Side-chain swaps in a nanobody designed against a MarR family regulator

The target was a MarR family transcriptional regulator from Actinomycetes.

Target sequence: MTTPRPNLGLLISLANVRTFSAATTALSEHGMTPRGYSVLELLQSGPRSQRDLAHLLQLDPSRIVALVDQLENADLVERRPHPDDRRIRQVETTPAGEAAYTVAREATESTLDAALHALSPRERETLAGLLERIVRPVEQA

Starting nanobody (numbered sequentially, not by an antibody scheme): QVQLVESGGGLVQAGGSLRLSCAASGSILRVLKTGWYRQAPGKQRELVAAIILDVKIYYADSVKGRFTLSRDNAKNTVYLQMNSLKPEDTAVYYCNVAKERKYWGQGTQVTVSS

The two are predicted to dock like this:
């Protein structure tokens, strides 16, 4: 069967919709949202300011504040003064937040595995490499 | 919108046991956290034990091996079985549910005498 040249933009968009829907469904069974999970994931590399979190998640200030408040109210994160500039508040995970991240990660990975079942492990590795090259920031001269 | 009522506190000698109950007016499933905090006189409120994302049970280091958290979903009730109690466990114990916001019970006093 011959096919026309694939519309990669549409395929990427549809793949994103399916994987995001799968993640949303899996996380909702635990009372977690995709944005809440994303905050916990971003904090795995260390504390971050709310400004950094807003930038990375492309959220306006009121939305990032509400998101961090929700997680802090559950004691999954906490705000602390930045060691180099006390006017900056850093967000970091708690031990309970690390446990929540582990549960959320396992839930989303299990659902993603099901959504990607048509791809072999080698094909998934190839796809990951291709996607990373697309989303990697372009170096500035 | 969620009401939490604790019970089961009291006075017990060191080495003894108590079982705390927390009845919720609504479902405690699909929430970020359900569990117990305590506050001793002059101390900050601290997390004791919690069910996190409905599956992971967290215990503070000070209570591991002595306290057991469990949940009865049909009754919307969370239990804290406290064994091998020490005078340091004396505190007001608060039930907590974290959904769109924090919900707290009124607290129940636990006093452990030497």
């Amino acid at each position: 069967m011959t096919t026309p040249r694939p519309n990669l933009g549409l395929l990427i968009s549809l793949a994103n919709v399916r994987t995001f829907s799968a993640a949303t469904t899996a996380l909702s069974e635990h009372g977690m949202t995709p944005r809440g999970y994303s905050v916990l994931e971003l904090l795995q590399s260390g504390p971050r300011s709310q400004r950094d979190l807003a930038h990375l998640l492309q959220l306006d200030p009121s939305r990032i504040v509400a998101l961090v408040d929700q997680l802090e109210n559950a004691d999954l994160v906490e705000r602390r003064p930045h060691p180099d500039d006390r006017r900056i508040r850093q967000v970091e995970t708690t031990p309970a937040g690390e446990a929540a991240y582990t549960v959320a990660r396992e839930a989303t990975e299990s659902t993603l595995d099901a959504a990607l079942h048509a791809l072999s492990p080698r094909e998934r590795e190839t796809l990951a490499g291709l996607l990373e090259r697309i989303v990697r920031p372009v170096e500035q001269a | 919108q969620v009401q939490l009522v604790e019970s089961g506190g009291g006075l017990v000698q060191a080495g003894g046991s108590l079982r705390l109950s927390c009845a919720a007016s609504g479902s405690i499933l699909r929430v970020l956290k359900t569990g117990w905090y305590r506050q001793a006189p002059g101390k900050q409120r601290e997390l004791v034990a919690a069910i996190i994302l409905d599956v992971k049970i967290y215990y503070a280091d000070s209570v591991k091996g002595r306290f057991t958290l469990s949940r009865d979903n049909a009754k919307n009730t969370v239990y804290l079985q406290m064994n091998s109690l020490k005078p340091e466990d004396t505190a007001v114990y608060y039930c907590n549910v974290a959904k769109e916001r924090k919900y707290w019970g009124q607290g129940t006093q636990v006093t452990v005498s030497s």

All structures and binding changes described here were predicted by computation, and none was observed experimentally.

Design 1. According to the prediction, the combined swaps I52F, V55L and K102G made the starting binder better at holding the target. In CDR2, I52 had rested on target A96 and A100, and the larger F52 also covered A99 and V103. These small nonpolar side chains line one face of a helix, a plausible seat for an aromatic ring. Binder L55 kept the contact that V55 had made with target V103 but no longer reached H30. In CDR3, G102 gave up the salt bridge from K102 to target D75, while hydrogen bonding to N73 through its own backbone. Elsewhere, binder L32 moved from target Q70 and A74 to L76, binder K33 traded packing on A74 for a hydrogen bond to its backbone, and framework L47 met target A96. No single swap could be credited, and all three were carried forward in what became the current lead.

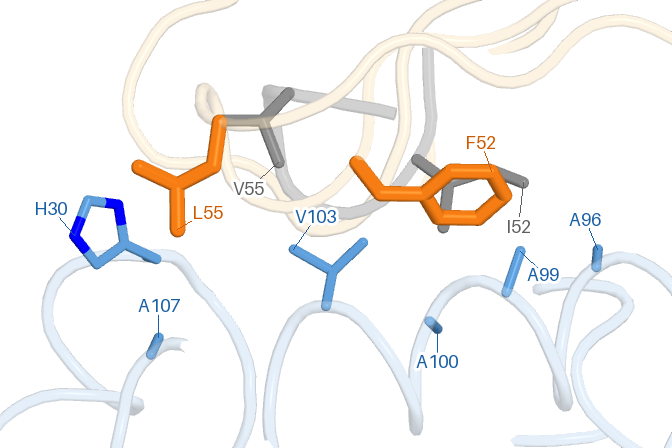
I52F and V55L near target H30, A96, A99, A100, V103 and A107, with old side chains in gray, new ones in orange and target residues in blue. Here and below, any dashes link polar atoms that lie close in one sampled model; a bond that most other predictions lack is treated as absent in the text.

Design 2. On a first pass, R30Y in CDR1 seemed to hurt predicted binding severely. Binder R30 had only grazed target E29, H30 and G31, yet the tyrosine variant could not be placed on the target with confidence. Such faint contacts did not explain so large a loss. A rigid ring may have fitted this edge of the site less easily than a flexible, charged chain. The swap was dropped.

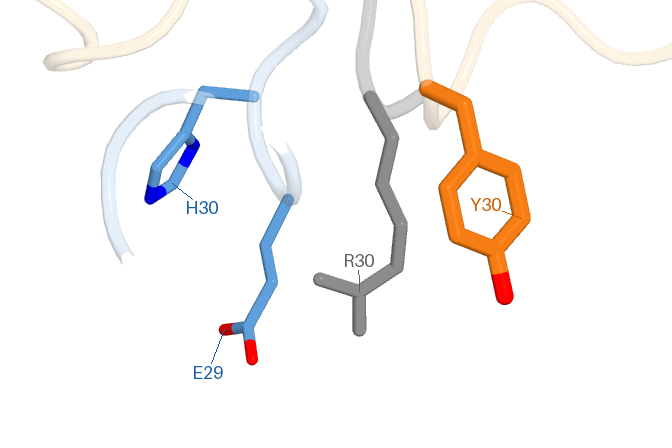
R30Y laid onto the earlier design's pose, with target E29 and H30.

Design 3. In the mutant carrying L32D, L55T and Y58S, modelled target binding was greatly diminished. In the current lead, CDR1 residue L32 lay against target M32 and L76, while CDR2 residues L55 and Y58 lay against target V103 and A99, respectively. The variant had no reliable binding pose. Each swap put a smaller, more polar side chain against a nonpolar surface, and aspartate beside methionine and leucine would be especially costly to strip of water. The individual effects could not be separated, and none of the swaps was kept.

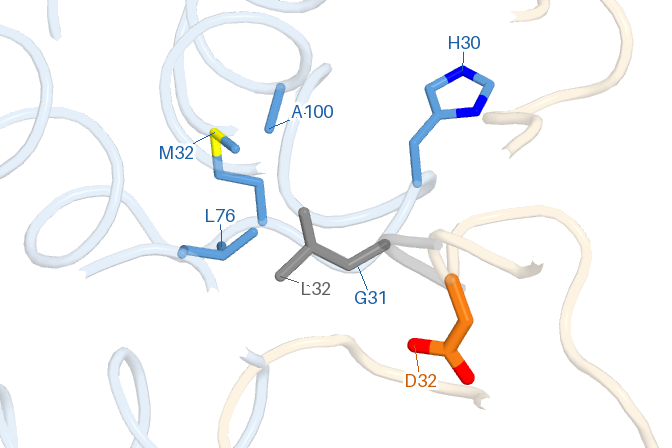
L32D laid onto the earlier design's pose, with target H30, G31, M32, L76 and A100.

Design 4. The L32I variant was predicted to bind more strongly than the current lead. Binder I32 retained the packing on target M32 and L76 and added G31, and its neighbor K33 gained a contact with target A96. Isoleucine matches leucine in size and hydrophobicity but branches closer to the backbone, a shape that apparently suited these target loops better. L32I joined the current lead.

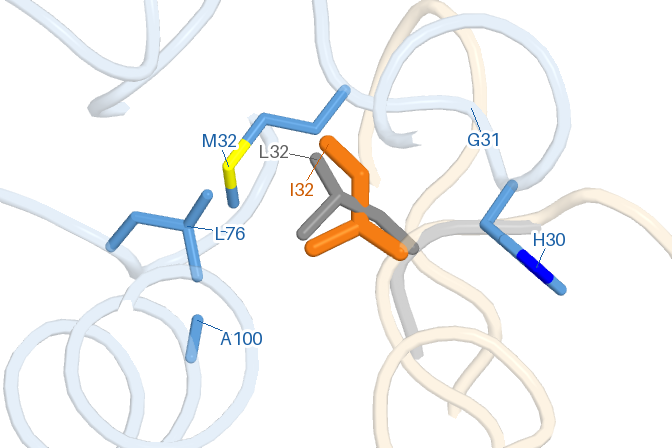
L32I with target H30, G31, M32, L76 and A100.

Design 5. According to the prediction, A98P in CDR3 made the binder much worse at holding the target. Binder A98 had sat against target A74, whereas no dependable pose emerged with proline. Proline restricts the backbone and removes an amide hydrogen, so it may have distorted the base of CDR3 or crowded the close approach between the alanines. A98 was retained.

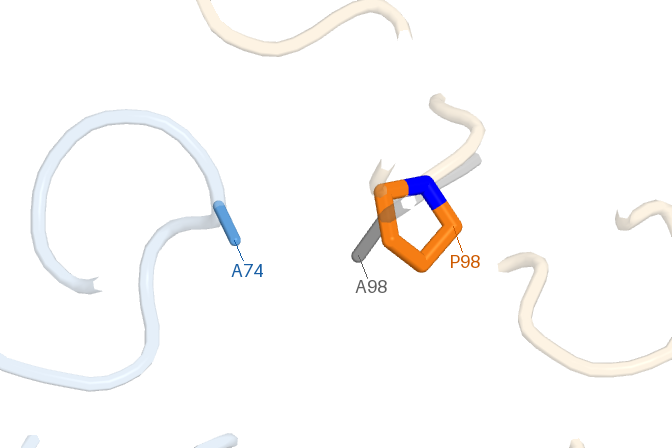
A98P laid onto the earlier design's pose, with target A74.

Design 6. R101D, also in CDR3, appeared to help predicted binding. Binder R101 had made only marginal contact with target N73 and A74, but D101 formed a hydrogen bond to N73. A short carboxylate is a natural acceptor for an asparagine amide and has less flexibility to lose than arginine. Nearby, binder E100 came to rest on target G31, and framework W104 hydrogen bonded to the backbone of target N73 and packed against D75. The benefit may therefore have come partly from a better seating of the whole loop. R101D was carried forward.

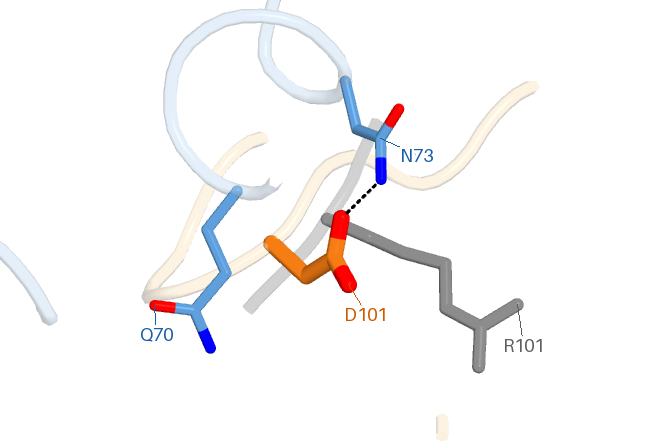
R101D with target Q70 and N73.

Design 7. In the L53V mutant, computed target binding was sharply diminished. Binder L53, in CDR2, had bridged two target helices, packing on H30 in one and on V103 and A104 in the other, while its backbone hydrogen bonded to H30. With valine, the model found no convincing complex. Valine is also nonpolar, but it is shorter and probably could not span the same gap, which suggested that reach mattered here as well as hydrophobicity. The current lead kept L53.

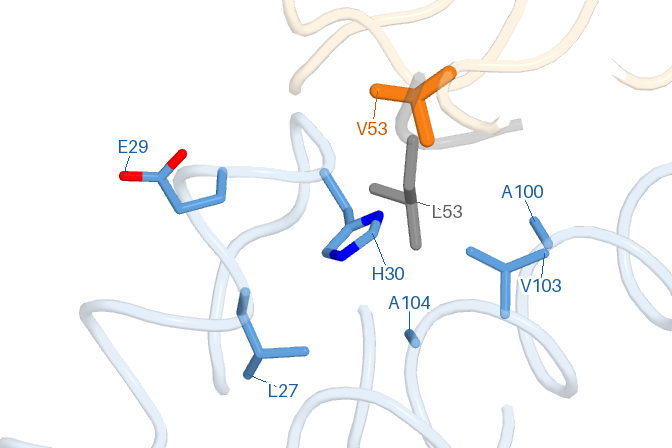
L53V with target L27, E29, H30, A100, V103 and A104.

Design 8. The D101I variant was expected to bind far less strongly. It still had a defined pose, in which binder I101 packed on target Q70, but the hydrogen bond from D101 to target N73 was gone, as was the contact between binder E100 and target G31. A new hydrogen bond from the backbone of binder G102 to N73 evidently did not compensate. Together with design 6, this suggested that the polar patch around Q70 and N73 favored a short hydrogen-bonding partner over either a long cation or a hydrophobic group. D101 stayed in place.

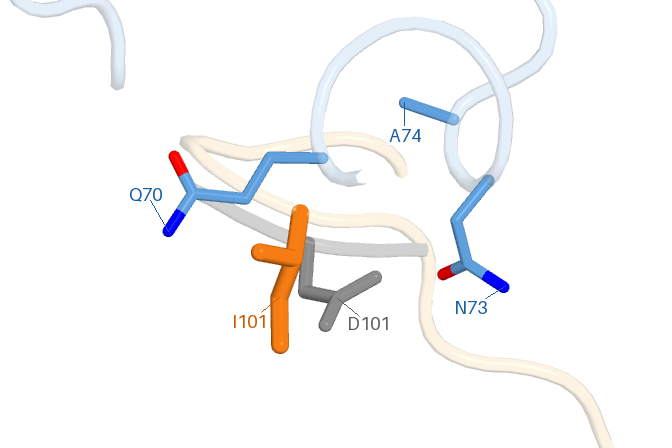
D101I with target Q70, N73 and A74.

Design 9. According to the prediction, K99R in CDR3 left the binder about as good at holding the target as before. Lysine and arginine alike merely brushed target H30 and G31. Exchanging one long, positive side chain for another at the margin of the site made no new interaction, consistent with the neutral result. The current lead was unchanged.

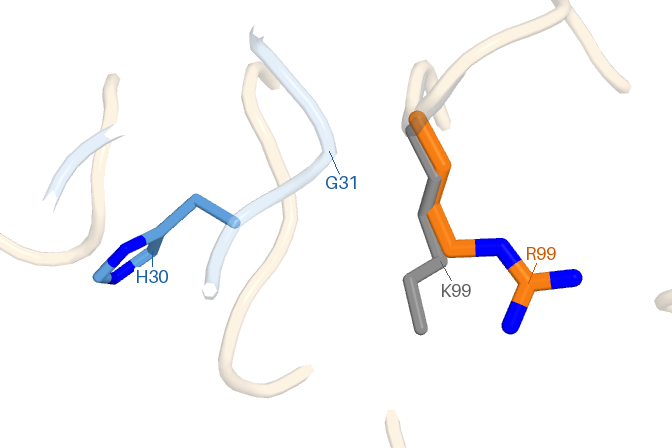
K99R with target H30 and G31.

Design 10. F52H in CDR2 seemed to hurt modelled binding badly. Binder F52 had covered target A96, A99, A100 and V103, and the histidine variant yielded no trustworthy pose. Histidine preserves a flat ring, but its nitrogens need hydrogen-bonding partners that alanine and valine side chains cannot supply. Since the starting isoleucine had also packed on this helix, nonpolar character was probably more important than a ring as such. F52 was retained.

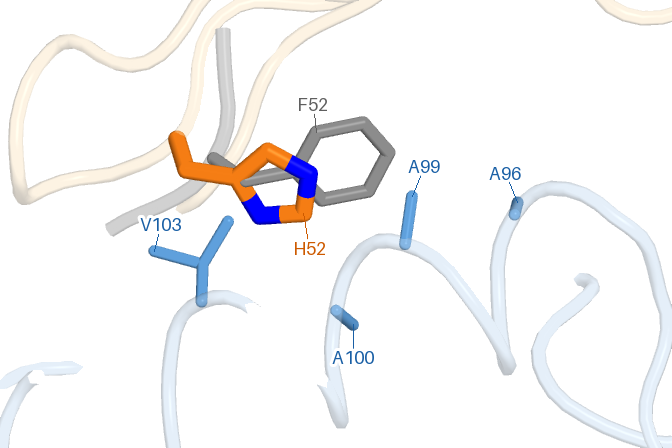
F52H laid onto the earlier design's pose, with target A96, A99, A100 and V103.

Design 11. The R30Y mutant was rebuilt on the current lead, which now included L32I and R101D; predicted target binding was greatly diminished. In this background, binder R30 packed on target H30, and tyrosine again left the complex without a credible arrangement. The agreement with design 2 indicated that tyrosine was poorly tolerated whether the arginine had touched the target lightly or more firmly, although the contacts did not reveal why. The swap was discarded.

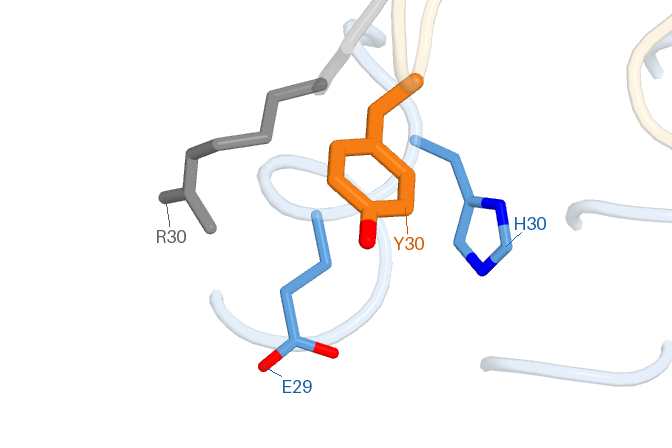
R30Y with target E29 and H30.

Design 12. The variant combining L53A, A98T and D101P was predicted to bind much less strongly. Binder L53 had engaged target H30, V103 and A104, binder A98 had touched target A74, and binder D101 had hydrogen bonded to target N73. No pose could be assigned confidently after the swaps. Alanine shortened position 53 even more than valine had, threonine added bulk and polarity at 98, and proline removed the carboxylate at 101 while constraining CDR3. Designs 5, 7 and 8 had shown each position to be sensitive, so any of these swaps might have contributed. None was adopted.

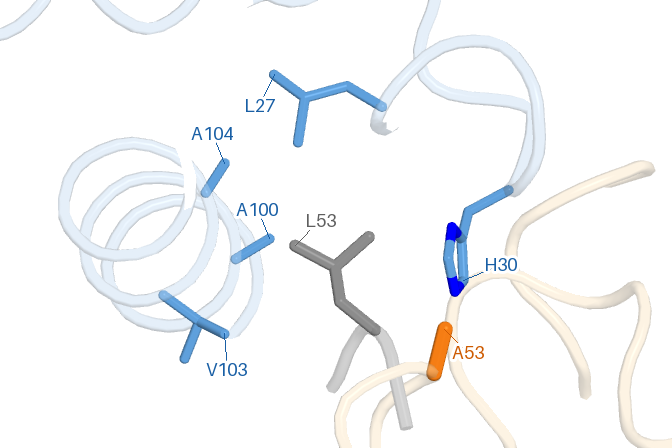
L53A laid onto the earlier design's pose, with target L27, H30, A100, V103 and A104.

Design 13. According to the prediction, I32V, K56N and G102Q together made the binder far worse at holding the target. In the current lead, binder I32 packed on target G31, M32 and L76 and shared a backbone-to-backbone hydrogen bond with H30. K56, in CDR2, lay along target V103 and formed a salt bridge with E106, while binder G102 only skirted target N73 and A74. The variant's placement was uncertain. Valine offered less nonpolar surface, asparagine lacked the length and charge of lysine, and glutamine may have limited the backbone freedom of CDR3. Which of these mattered was unresolved, and the current lead stood.

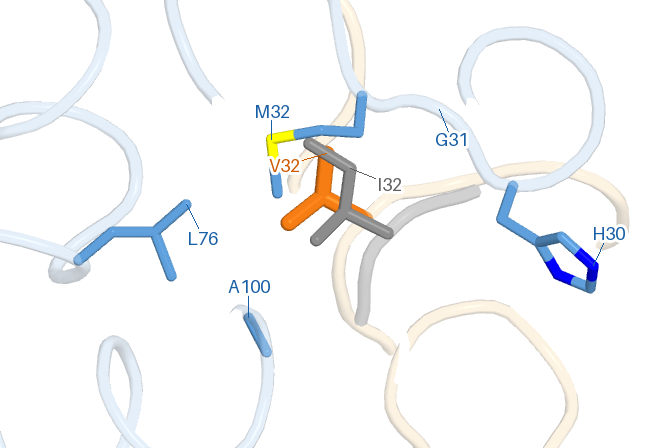
I32V with target H30, G31, M32, L76 and A100.

Design 14. V31T in CDR1 seemed roughly neutral for predicted binding. Both the old and the new side chain made only slight contact with target H30. Threonine has nearly the shape of valine, and its hydroxyl was presumably tolerated because this position lay at the fringe of the interface. The swap was not carried forward.

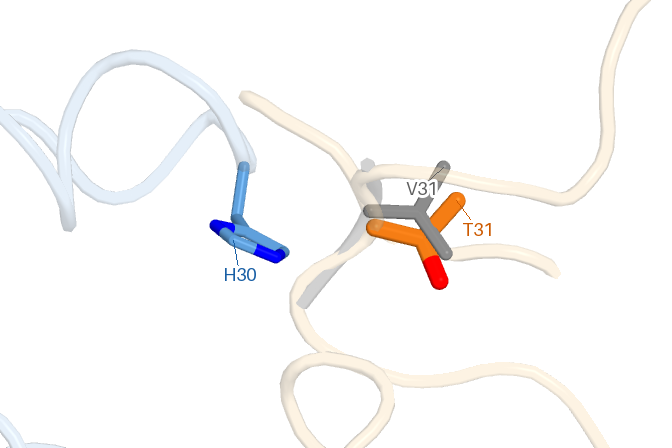
V31T with target H30.

Design 15. In the L29S mutant, modelled target binding was enhanced. Neither leucine nor serine at this CDR1 position had a persistent contact with the target, so the contacts did not account for the gain. An indirect effect on the shape of the loop that presents binder R30 and I32 was possible but not demonstrated. L29S was kept.

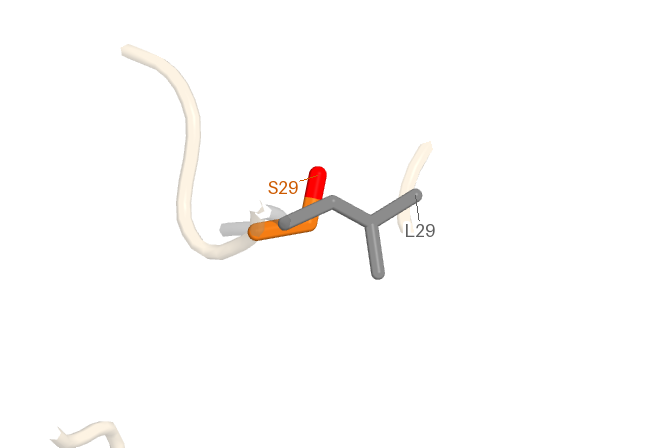
L29S, with no target residue close enough to be drawn.

Design 15 was the best overall, carrying L29S, L32I, I52F, V55L, R101D and K102G. It had a confidently modelled interface and was predicted to bind far better than the starting nanobody.

Final sequence: QVQLVESGGGLVQAGGSLRLSCAASGSISRVIKTGWYRQAPGKQRELVAAIFLDLKIYYADSVKGRFTLSRDNAKNTVYLQMNSLKPEDTAVYYCNVAKEDGYWGQGTQVTVSS

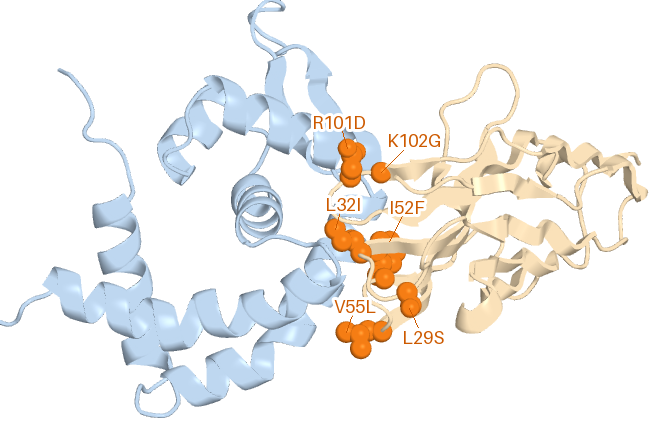
The whole final complex, with the target in pale blue, the binder in pale orange and side chains that differ from the start as orange spheres.

Taken together, the predictions favored a nonpolar center flanked by specific polar contacts. On the target helix running from A96 to A104, they favored a large hydrophobic side chain at binder position 52 and the reach of leucine at 53, supported by binder L47 and L55. Isoleucine at binder position 32 suited target G31, M32 and L76, and alanine at binder position 98 fitted against target A74. At the polar end, the predictions favored aspartate at binder position 101 facing target N73. The final model also paired binder K56 with target E106, D54 with target H30, Y37 with target D75, and K33 and W104 with the backbones of target A74 and N73, although none of these binder residues was tested alone. Serine was preferred to leucine at binder position 29 for reasons that remained unclear, and conservative swaps at 31 and 99 made little difference. The binder changes to avoid, on these predictions, were a polar ring at 52, a shorter side chain at 53, proline at 98, a hydrophobic replacement at 101 and tyrosine at 30. Smaller or more polar residues at 32 and 55 were also suspect, but had been examined only in combination with other swaps.